# Fitting a minibinder to a mixed polar and nonpolar site on AglJ

This site on the glycosyltransferase AglJ posed a problem of mixed chemistry. Aromatic and aliphatic side chains on strands and loops lay beside a helical stretch bearing both positive and negative charges. A 66-residue minibinder had to cover nonpolar surface while accommodating polar groups that are costly to take out of water.

Target sequence: MPKKTPTPKQPDKKFKKITLMIPCYNEEASIASVIDGIPLEKLKSQGFKIEVLVIDNNSKDKTAEIARSKGARVISELNQGKGNAIRTGFNNIPKDVDYVVMLDGDNTYKPAEILRLIEPLESGFADVIVGSRLEGQMTTHAMSRSHRLANWLFTFLTRFIYGANVTDTCTGYFAWTRKSIDILNGNIESKGFAIEAEMISKMARLKLRVYSVPITYAPRVGETHSKLSPFKDALKIIWMLIKNKRWKPKKE

Starting binder: GPRPPRVKIYFTDEGILVIEFVFPEDSGQREYYIAKFLAFPYFDVKYEYDPKKNLLTFFLKRKPLQ

Backbone model:
Amino acid sequence: MPKKTPTPKQPDKKFKKITLMIPCYNEEASIASVIDGIPLEKLKSQGFKIEVLVIDNNSKDKTAEIARSKGARVISELNQGKGNAIRTGFNNIPKDVDYVVMLDGDNTYKPAEILRLIEPLESGFADVIVGSRLEGQMTTHAMSRSHRLANWLFTFLTRFIYGANVTDTCTGYFAWTRKSIDILNGNIESKGFAIEAEMISKMARLKLRVYSVPITYAPRVGETHSKLSPFKDALKIIWMLIKNKRWKPKKE
Amino acid sequence: GPRPPRVKIYFTDEGILVIEFVFPEDSGQREYYIAKFLAFPYFDVKYEYDPKKNLLTFFLKRKPLQ
């Protein structure tokens, strides 16, 4: 079979627009460096404009002030919980945005890697890209052996239950097409915990094409220990994955 | 319908986007994906096929902005 170089379609001359959503609670020490880490020159050279949308989840420190000083649009979500912040962010994305990216405001993920998540969406092959810590690079002691085993188990269950092509179920680094956000918005219920697993399971139930790409995972020095009760949190994630097998959107 | 392929997505050290498909059976699915990726407007597309592994690999190099 002859291999043909495709005749390229002339791309639109207008820049593609990205909203970078950053849910934050008490991230005054890190939010400036996260915003400063955005590869503005590379994004512009690749035809992208980016807006930073910080969702301040009722911080008690200078998080919102610092984010504004760095040029971010800041909105408040007074009800604590990452899920509450994410829903507020989804409802505040401009309608003319082509892609939405989400990452945490604590320097755990590298903003320089945004294009890794966007390029597969640009190909038209994928609807959603999820960063994979388990296939990516991690700093020394970034995740304990028990946490790595738990994340592998969650990912195995996600692949088994849903037939999903993800390799990390609990990452906080996502990219969506505008259309995918429109389909997902209104279907997310978690207020805080397990929101990432909820999103991945429901995106699979909504028939979105979800894939993983390797990303760098570098939690903050001196703050790498778990904040949570790992056993109880793991059970909630497993329950979420099992429960959502039977979940149905209103109009499917 | 035919079973979907296994898919792996990554980047080379040079920054080239790579998408690998392993097909569970020898069917027309390979030609479908080749046509689909060749139609992408933002990438120069090259591909390789390994029939022993039923592995189709796409290399997508983003075109310079015009």
């Amino acid at each position: 079979m002859p291999k043909k170089t495709p005749t390229p379609k002339q791309p639109d001359k207008k820049f593609k627009k990205i909203t970078l959503m950053i849910p934050c609670y008490n991230e005054e020490a890190s939010i400036a460096s996260v915003i400063d880490g955005i590869p503005l020159e590379k994004l512009k050279s690749q035809g992208f404009k980016i807006e930073v949308l910080v969702i301040d989840n009722n911080s008690k420190d200078k998080t919102a002030e610092i984010a504004r000083s760095k040029g971010a649009r800041v909105i408040s979500e007074l009800n604590q919980g990452k899920g509450n912040a994410i829903r507020t962010g989804f409802n505040n994305i401009p309608k003319d945005v082509d892609y939405v990216v989400m990452l945490d405001g604590d320097n755990t993920y590298k903003p320089a890697e945004i294009l890794r998540l966007i390029e597969p969406l640009e190909s038209g092959f994928a609807d959603v890209i999820v960063g994979s810590r388990l296939e990516g690079q991690m700093t020394t002691h970034a995740m304990s052996r028990s946490h790595r085993l738990a994340n592998w188990l969650f990912t195995f269950l996600t692949r088994f239950i849903y037939g999903a092509n993800v390799t990390d179920t609990c990452t906080g680094y996502f990219a969506w097409t505008r259309k995918s956000i429109d389909i997902l918005n209104g279907n997310i219920e978690s207020k805080g915990f397990a929101i990432e697993a909820e999103m991945i399971s429901k995106m699979a139930r909504l028939k979105l094409r979800v894939y993983s790409v390797p990303i760098t995972y570098a939690p903050r020095v001196g703050e790498t220990h778990s904040k949570l009760s790992p056993f109880k949190d793991a059970l909630k994630i497993i329950w979420m994955l099992i429960k959502n097998k039977r979940w149905k959107p209103k109009k499917e | 319908g035919p079973r979907p392929p296994r898919v792996k997505i990554y980047f080379t050290d040079e920054g080239i986007l790579v998408i690998e498909f392993v097909f569970p059976e020898d069917s027309g699915q390979r030609e479908y994906y080749i046509a689909k990726f060749l139609a992408f407007p933002y990438f120069d597309v090259k591909y390789e096929y390994d029939p022993k592994k039923n592995l189709l690999t796409f290399f997508l190099k983003r075109k310079p902005l015009q």

All structures and effects on binding described here came from computation, not experiment.

At the start, binder V7, I9, F21, Y33 and F37 gathered around target F125. Binder F11 and L17 lay against the target helix carrying R116, E119 and P120, and binder R62 formed a salt bridge with target E122. Each variant changed the working design, the best binder up to that point, and was compared with it.

## 1. P41Y and Y42F

With P41Y and Y42F, binding was predicted to be poorer. In this binder loop, P41 had rested on target K9, and Y42 had hydrogen-bonded to target K16. The variant could not be placed reliably. Losing either the proline's rigidity or the tyrosine's hydroxyl may have been responsible.

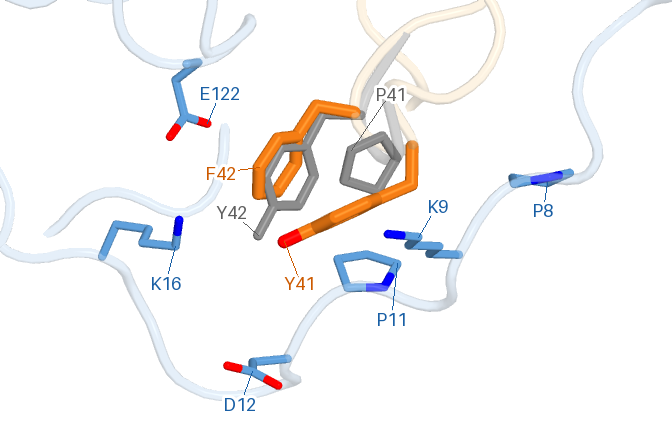
Y42F and P41Y are overlaid on the earlier pose, with old side chains in gray, new ones in orange, and target residues including K9, K16 and E122 in blue. Only one of the repeated predictions is pictured each time, with dashes for its possible hydrogen bonds; the description keeps to bonds found in a majority of the models.

## 2. F37L

The affinity prediction for F37L was essentially unchanged. Binder F37, in the helix, had packed against target F125, whereas leucine only grazed target S123 and F125. The ring therefore seemed dispensable, but the starting sequence remained the working design.

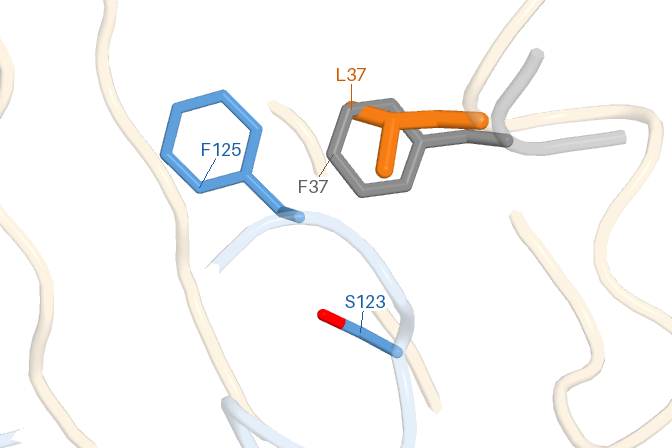
F37L is shown with target S123 and F125.

## 3. K36Y and Y42M

The K36Y and Y42M variant was expected to bind less tightly than the working design. It removed a positive charge on the binder helix near target R209, but also the loop tyrosine that bonded to target K16. No dependable pose emerged, so any relief of repulsion could not be separated from the cost of the loop change.

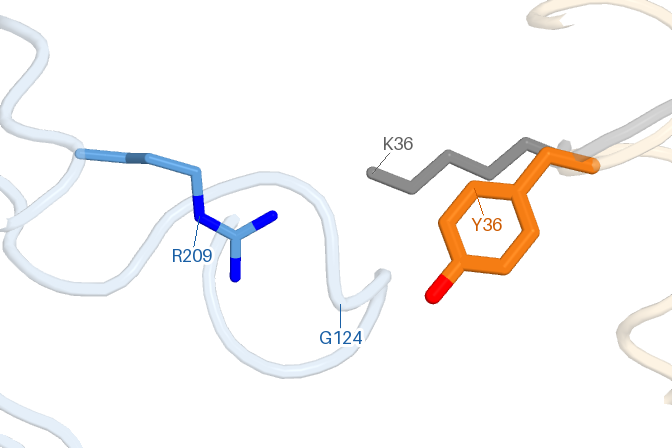
K36Y is overlaid on the earlier pose beside target G124 and R209.

## 4. F11H and L55K

Making F11H and L55K together was predicted to weaken binding. Binder F11, on the first strand, had lain against target R116 and E119, while binder L55, on the fourth, had no stable contact with the target. The new arrangement was uncertain, and the cause could have been at the interface or within the binder's own fold.

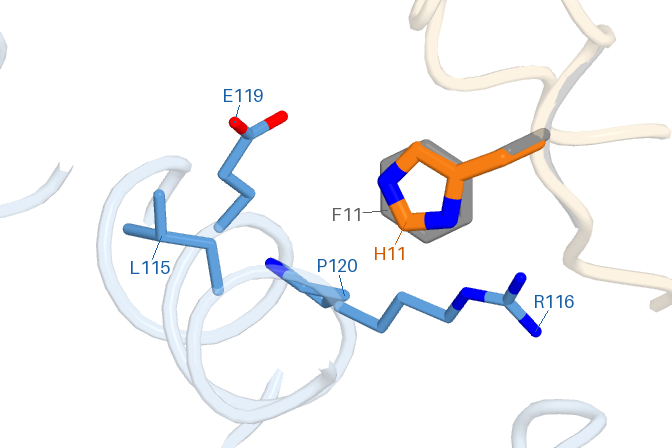
F11H is overlaid on the earlier pose near target L115, R116, E119 and P120.

## 5. F11D

For F11D, computed affinity declined. The complex could not be modelled with confidence, but the old contacts suggested a reason. Aspartate would give up the ring's packing against target R116 and E119 and bring a negative charge close to that glutamate.

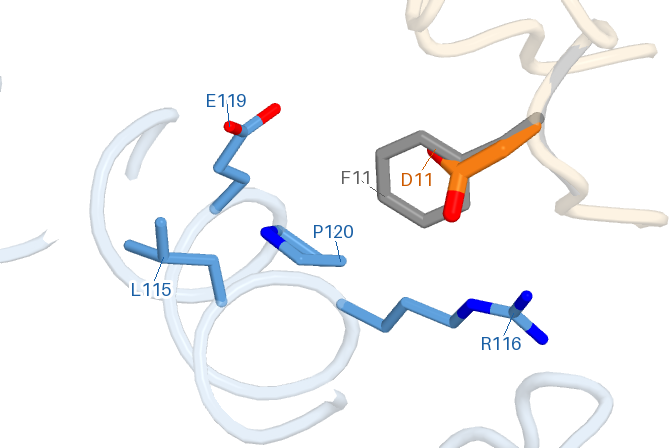
F11D is superimposed on the earlier pose with target L115, R116, E119 and P120.

## 6. P41D

The P41D variant was expected to hold the target less tightly. Binder P41 had packed against target K9, and although an acid might pair with that lysine, no reliable pose supported this. Since both replacements of the proline appeared in poorer variants, its restraint on the loop may have mattered.

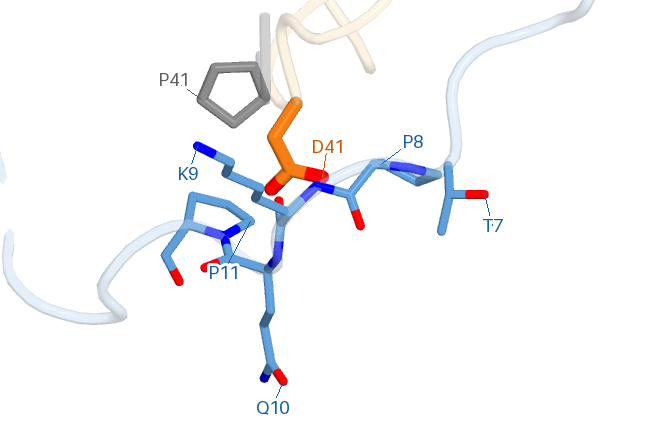
P41D is overlaid on the earlier pose alongside target T7 through P11.

## 7. F11H and F37L

With F11H and F37L combined, predicted binding was far better, and both changes entered the working design. Binder H11 kept the packing on target R116 and hydrogen-bonded to target E119, which phenylalanine could not do. Binder L37 only brushed target F125, and binder R62 lost a hydrogen bond to target Q46.

Because F37L alone had been neutral, the gain pointed to histidine, a flat ring with polar nitrogens suited to this charged patch. Its poorer showing in variant 4 may have reflected harm from L55K or a need for leucine at binder position 37.

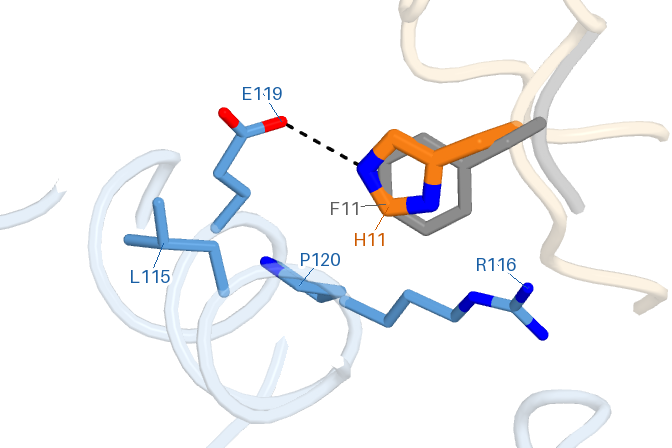
F11H is shown against target L115, R116, E119 and P120.

## 8. L17F

The prediction for L17F was a decline in affinity. On the binder's second strand, phenylalanine kept leucine's contacts with target E119 and P120 and reached target S123. Among other shifts, binder Y33 left target F125, and binder F40 traded target E122 for F125. The larger ring may have disturbed nearby packing without enough in return.

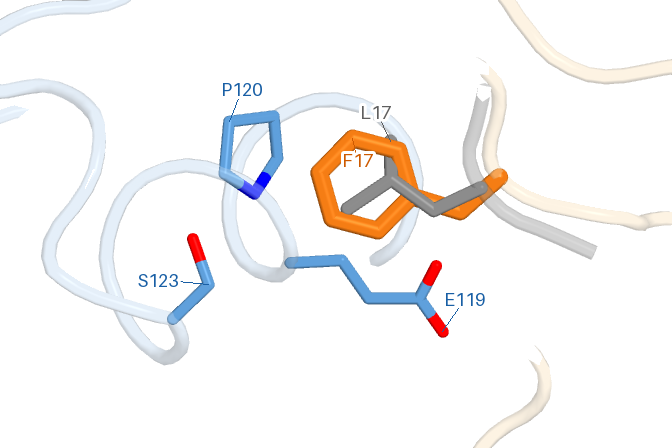
L17F is shown with target E119, P120 and S123.

## 9. H11S and Q66W

The H11S and Q66W variant was expected to bind far less tightly. It had no trustworthy pose, but serine was probably too short to reproduce histidine's contacts with target R116 and E119. The binder's terminal Q66 had held no steady contact, although harm from tryptophan there could not be excluded.

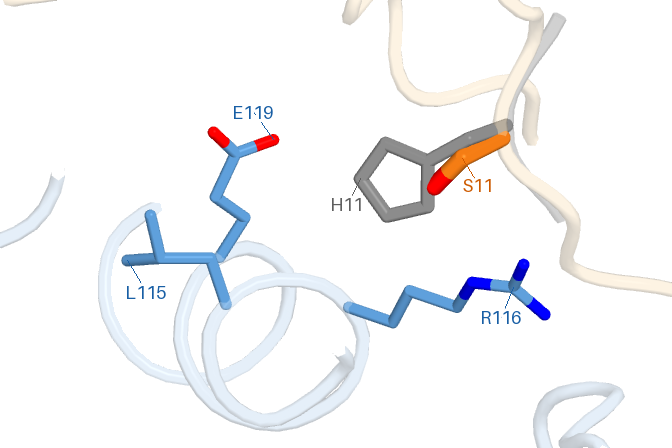
H11S is overlaid on the earlier pose near target L115, R116 and E119.

## 10. L17Y and F40S

Making L17Y and F40S was predicted to improve binding, and both were carried forward. Binder Y17 kept the packing on target E119 and P120 and added both packing and a hydrogen bond with target S123. In the loop, binder F40 had covered target E122, S123 and G124, whereas serine only skimmed target P8 and S123. Binder Y42 gained contact with target E122, and binder R6 no longer sat near the like charge of target R159.

The contrast with L17F suggested that the hydroxyl made a large ring worthwhile, but F40S may have contributed too.

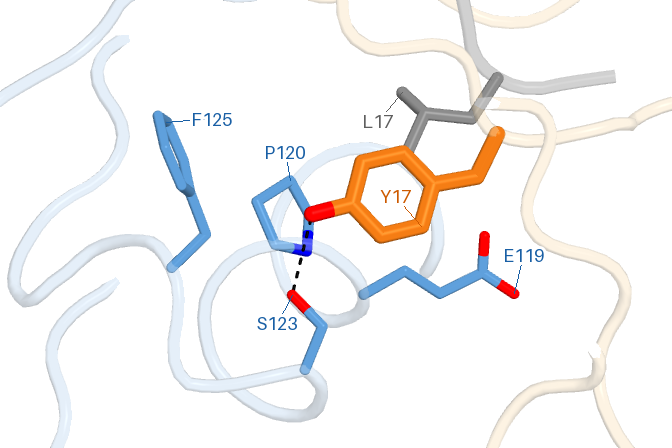
L17Y is shown with target E119, P120, S123 and F125.

## 11. V7T and R62L

Computed affinity fell sharply with V7T and R62L. Binder V7, on the first strand, had touched target F125 and Y211. Binder R62, on the fourth, had lain on target Q46 and F48 while pairing with E122. The variant's placement was unresolved, and either a hydroxyl in the aromatic patch or the missing salt bridge could have been costly.

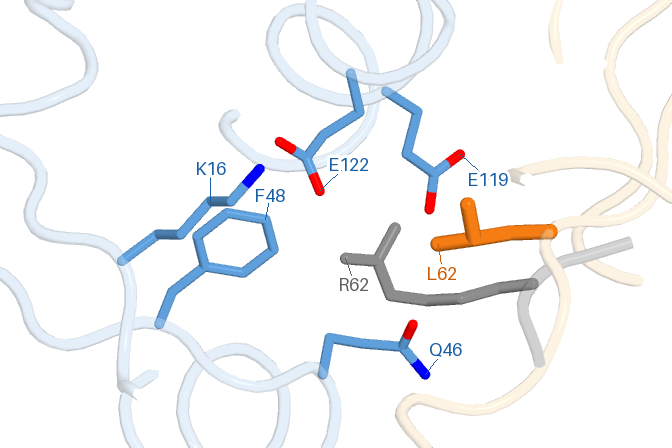
R62L is shown with target K16, Q46, F48, E119 and E122.

## 12. L37R

The L37R variant was expected to bind much more weakly. Binder L37 had made only glancing contact with target F125, and no credible pose was obtained for arginine. A long, charged side chain probably fitted poorly beside the nonpolar cluster, however little leucine had touched the target.

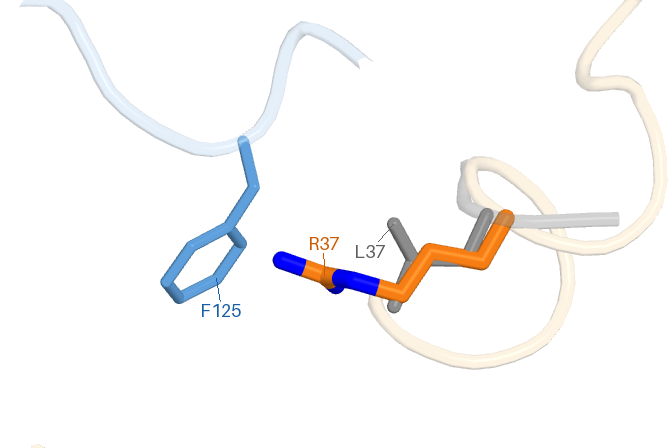
L37R is overlaid on the earlier pose beside target F125.

## 13. F21L

With F21L, binding was predicted to be better, and the change was kept. Leucine on the binder's second strand packed against target F125 as phenylalanine had, and binder L37 now made full contact with the same ring. The smaller side chain may have let the cluster settle more closely.

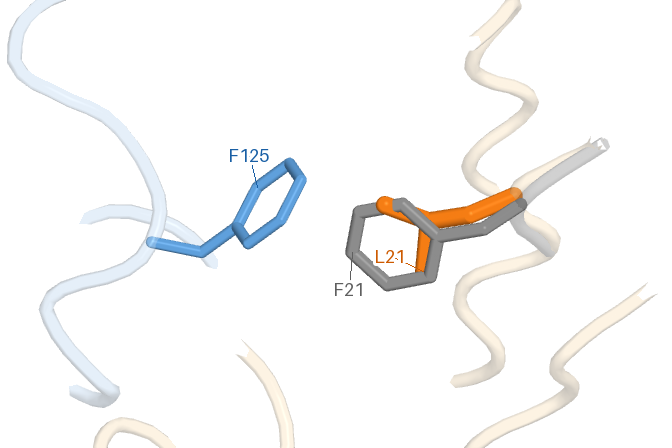
F21L is shown against target F125.

## 14. H11K and L37M

The prediction for H11K and L37M was a large loss of affinity. Binder M37 preserved the contact with target F125. Binder K11 formed a salt bridge with target E119, but lost histidine's packing on target R116 and approached the like charge of target K42. The salt bridge may have been a poor exchange for the ring, although methionine's effect was not isolated.

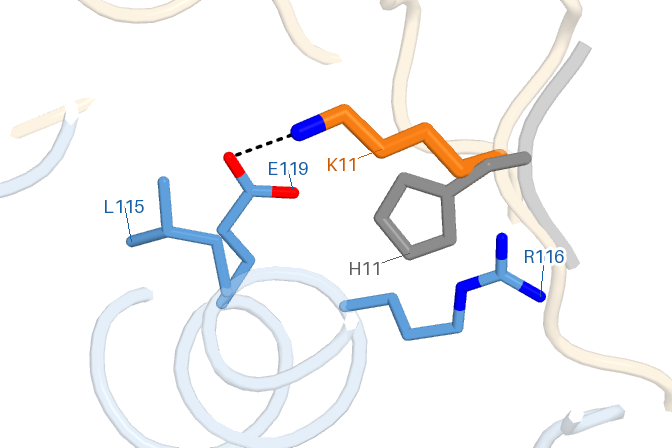
H11K is shown with target L115, R116 and E119.

## 15. L38D and V45E

The L38D and V45E variant was expected to bind far less tightly. On the binder helix, position 38 swapped a faint contact with target T5 for one with S123. On the third strand, position 45 lost its light touch on target K3 and K4. These marginal contacts did not explain the result; the two new acids may have strained the binder's fold.

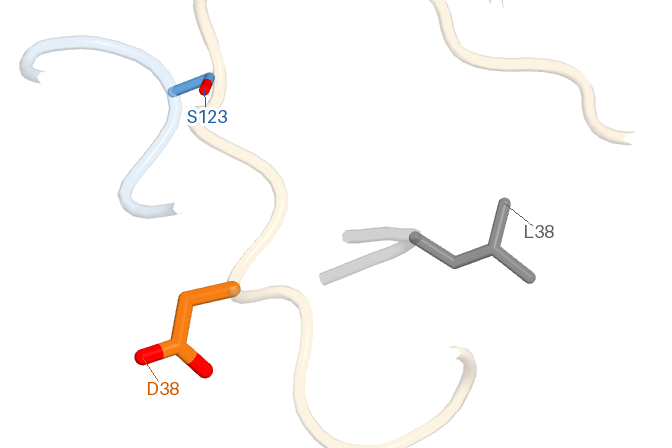
L38D is shown near target S123, with the old binder overlaid on the new pose.

## 16. I19K and R62N

With I19K and R62N, predicted binding was far poorer. Binder I19, on the second strand, had packed against target F125. Binder R62 had paired with target E119 and E122 and hydrogen-bonded to target Q46. No reliable complex emerged, but burying lysine and replacing arginine with a short, neutral amide were both plausible penalties.

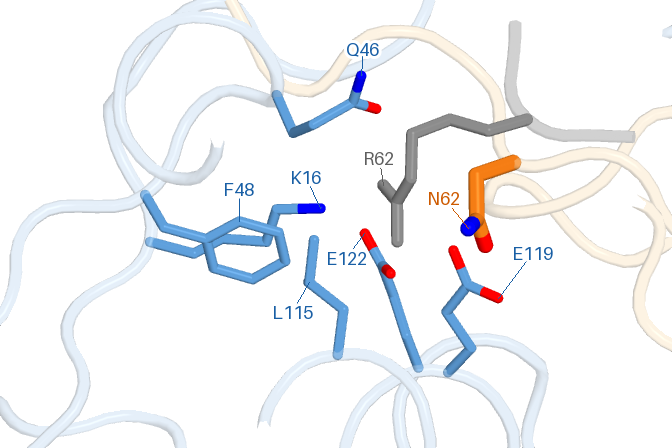
R62N is overlaid on the earlier pose among target residues including Q46, F48, E119 and E122.

## 17. L65F and Q66S

Computed affinity stayed about level with L65F and Q66S, and neither was retained. In the binder's tail, F65 kept leucine's contacts with target S45, Q46 and G47 and added target K13 and F15, while position 66 remained peripheral. Binder R62 gained a hydrogen bond to the backbone of target Q46. The extra contacts brought no evident benefit, perhaps because the tail was mobile.

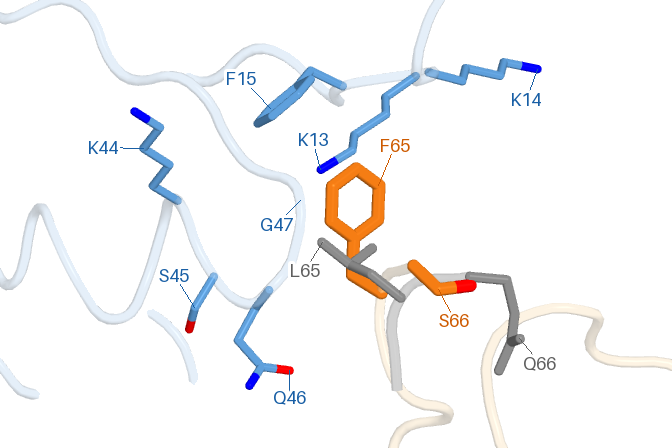
L65F and Q66S are shown with target residues including K13, F15, S45, Q46 and G47.

## 18. H11N and F43I

The H11N and F43I variant was expected to bind much less tightly. Binder N11 still packed on target R116 but hydrogen-bonded to it instead of E119. On the third strand, binder F43 had spanned target E119, E122 and S123, whereas isoleucine reached only S123. Binder Y17 lost its hold on target S123, and binder Y42 left target E122, although binder R62 gained a bond to the backbone of target Q46. Either change may have loosened the fit along the target helix.

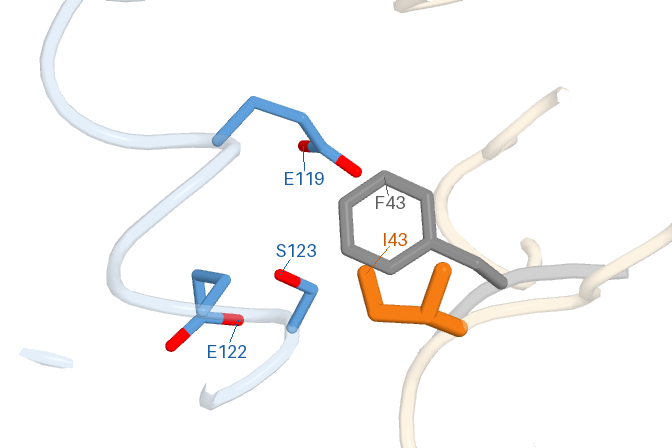
F43I is shown with target E119, E122 and S123.

## The best design and what the target favored

The best design was variant 13, which carried F11H, L17Y, F21L, F37L and F40S. Its interface was modelled with confidence, and its predicted binding was far better than that of the starting binder.

Final sequence: GPRPPRVKIYHTDEGIYVIELVFPEDSGQREYYIAKLLASPYFDVKYEYDPKKNLLTFFLKRKPLQ

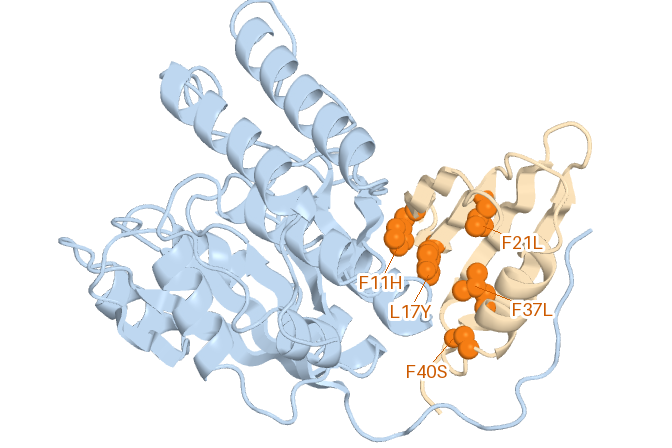
The final complex is shown with the target in pale blue, the binder in pale orange, and side chains that differ from the start as orange spheres.

The predictions favored an uncharged, largely nonpolar cluster around target F125, built from binder V7, I9, I19, L21, Y33 and L37. Leucine served better than phenylalanine at binder position 21 and about as well at 37.

Along the target helix, they favored rings that could both pack and hydrogen-bond: binder H11 against target R116 and E119, and binder Y17 against target S123, the latter tested only alongside binder S40. The best design also kept binder F43 across that helix and binder R62 between target E119 and E122, although the evidence for each came from paired changes.

The clearest things to avoid were aspartate at binder positions 11 and 41, arginine at 37, and phenylalanine alone at 17. Paired changes also argued, less directly, against replacing binder Y42 or putting charges at the nonpolar binder positions 19, 38, 45 and 55.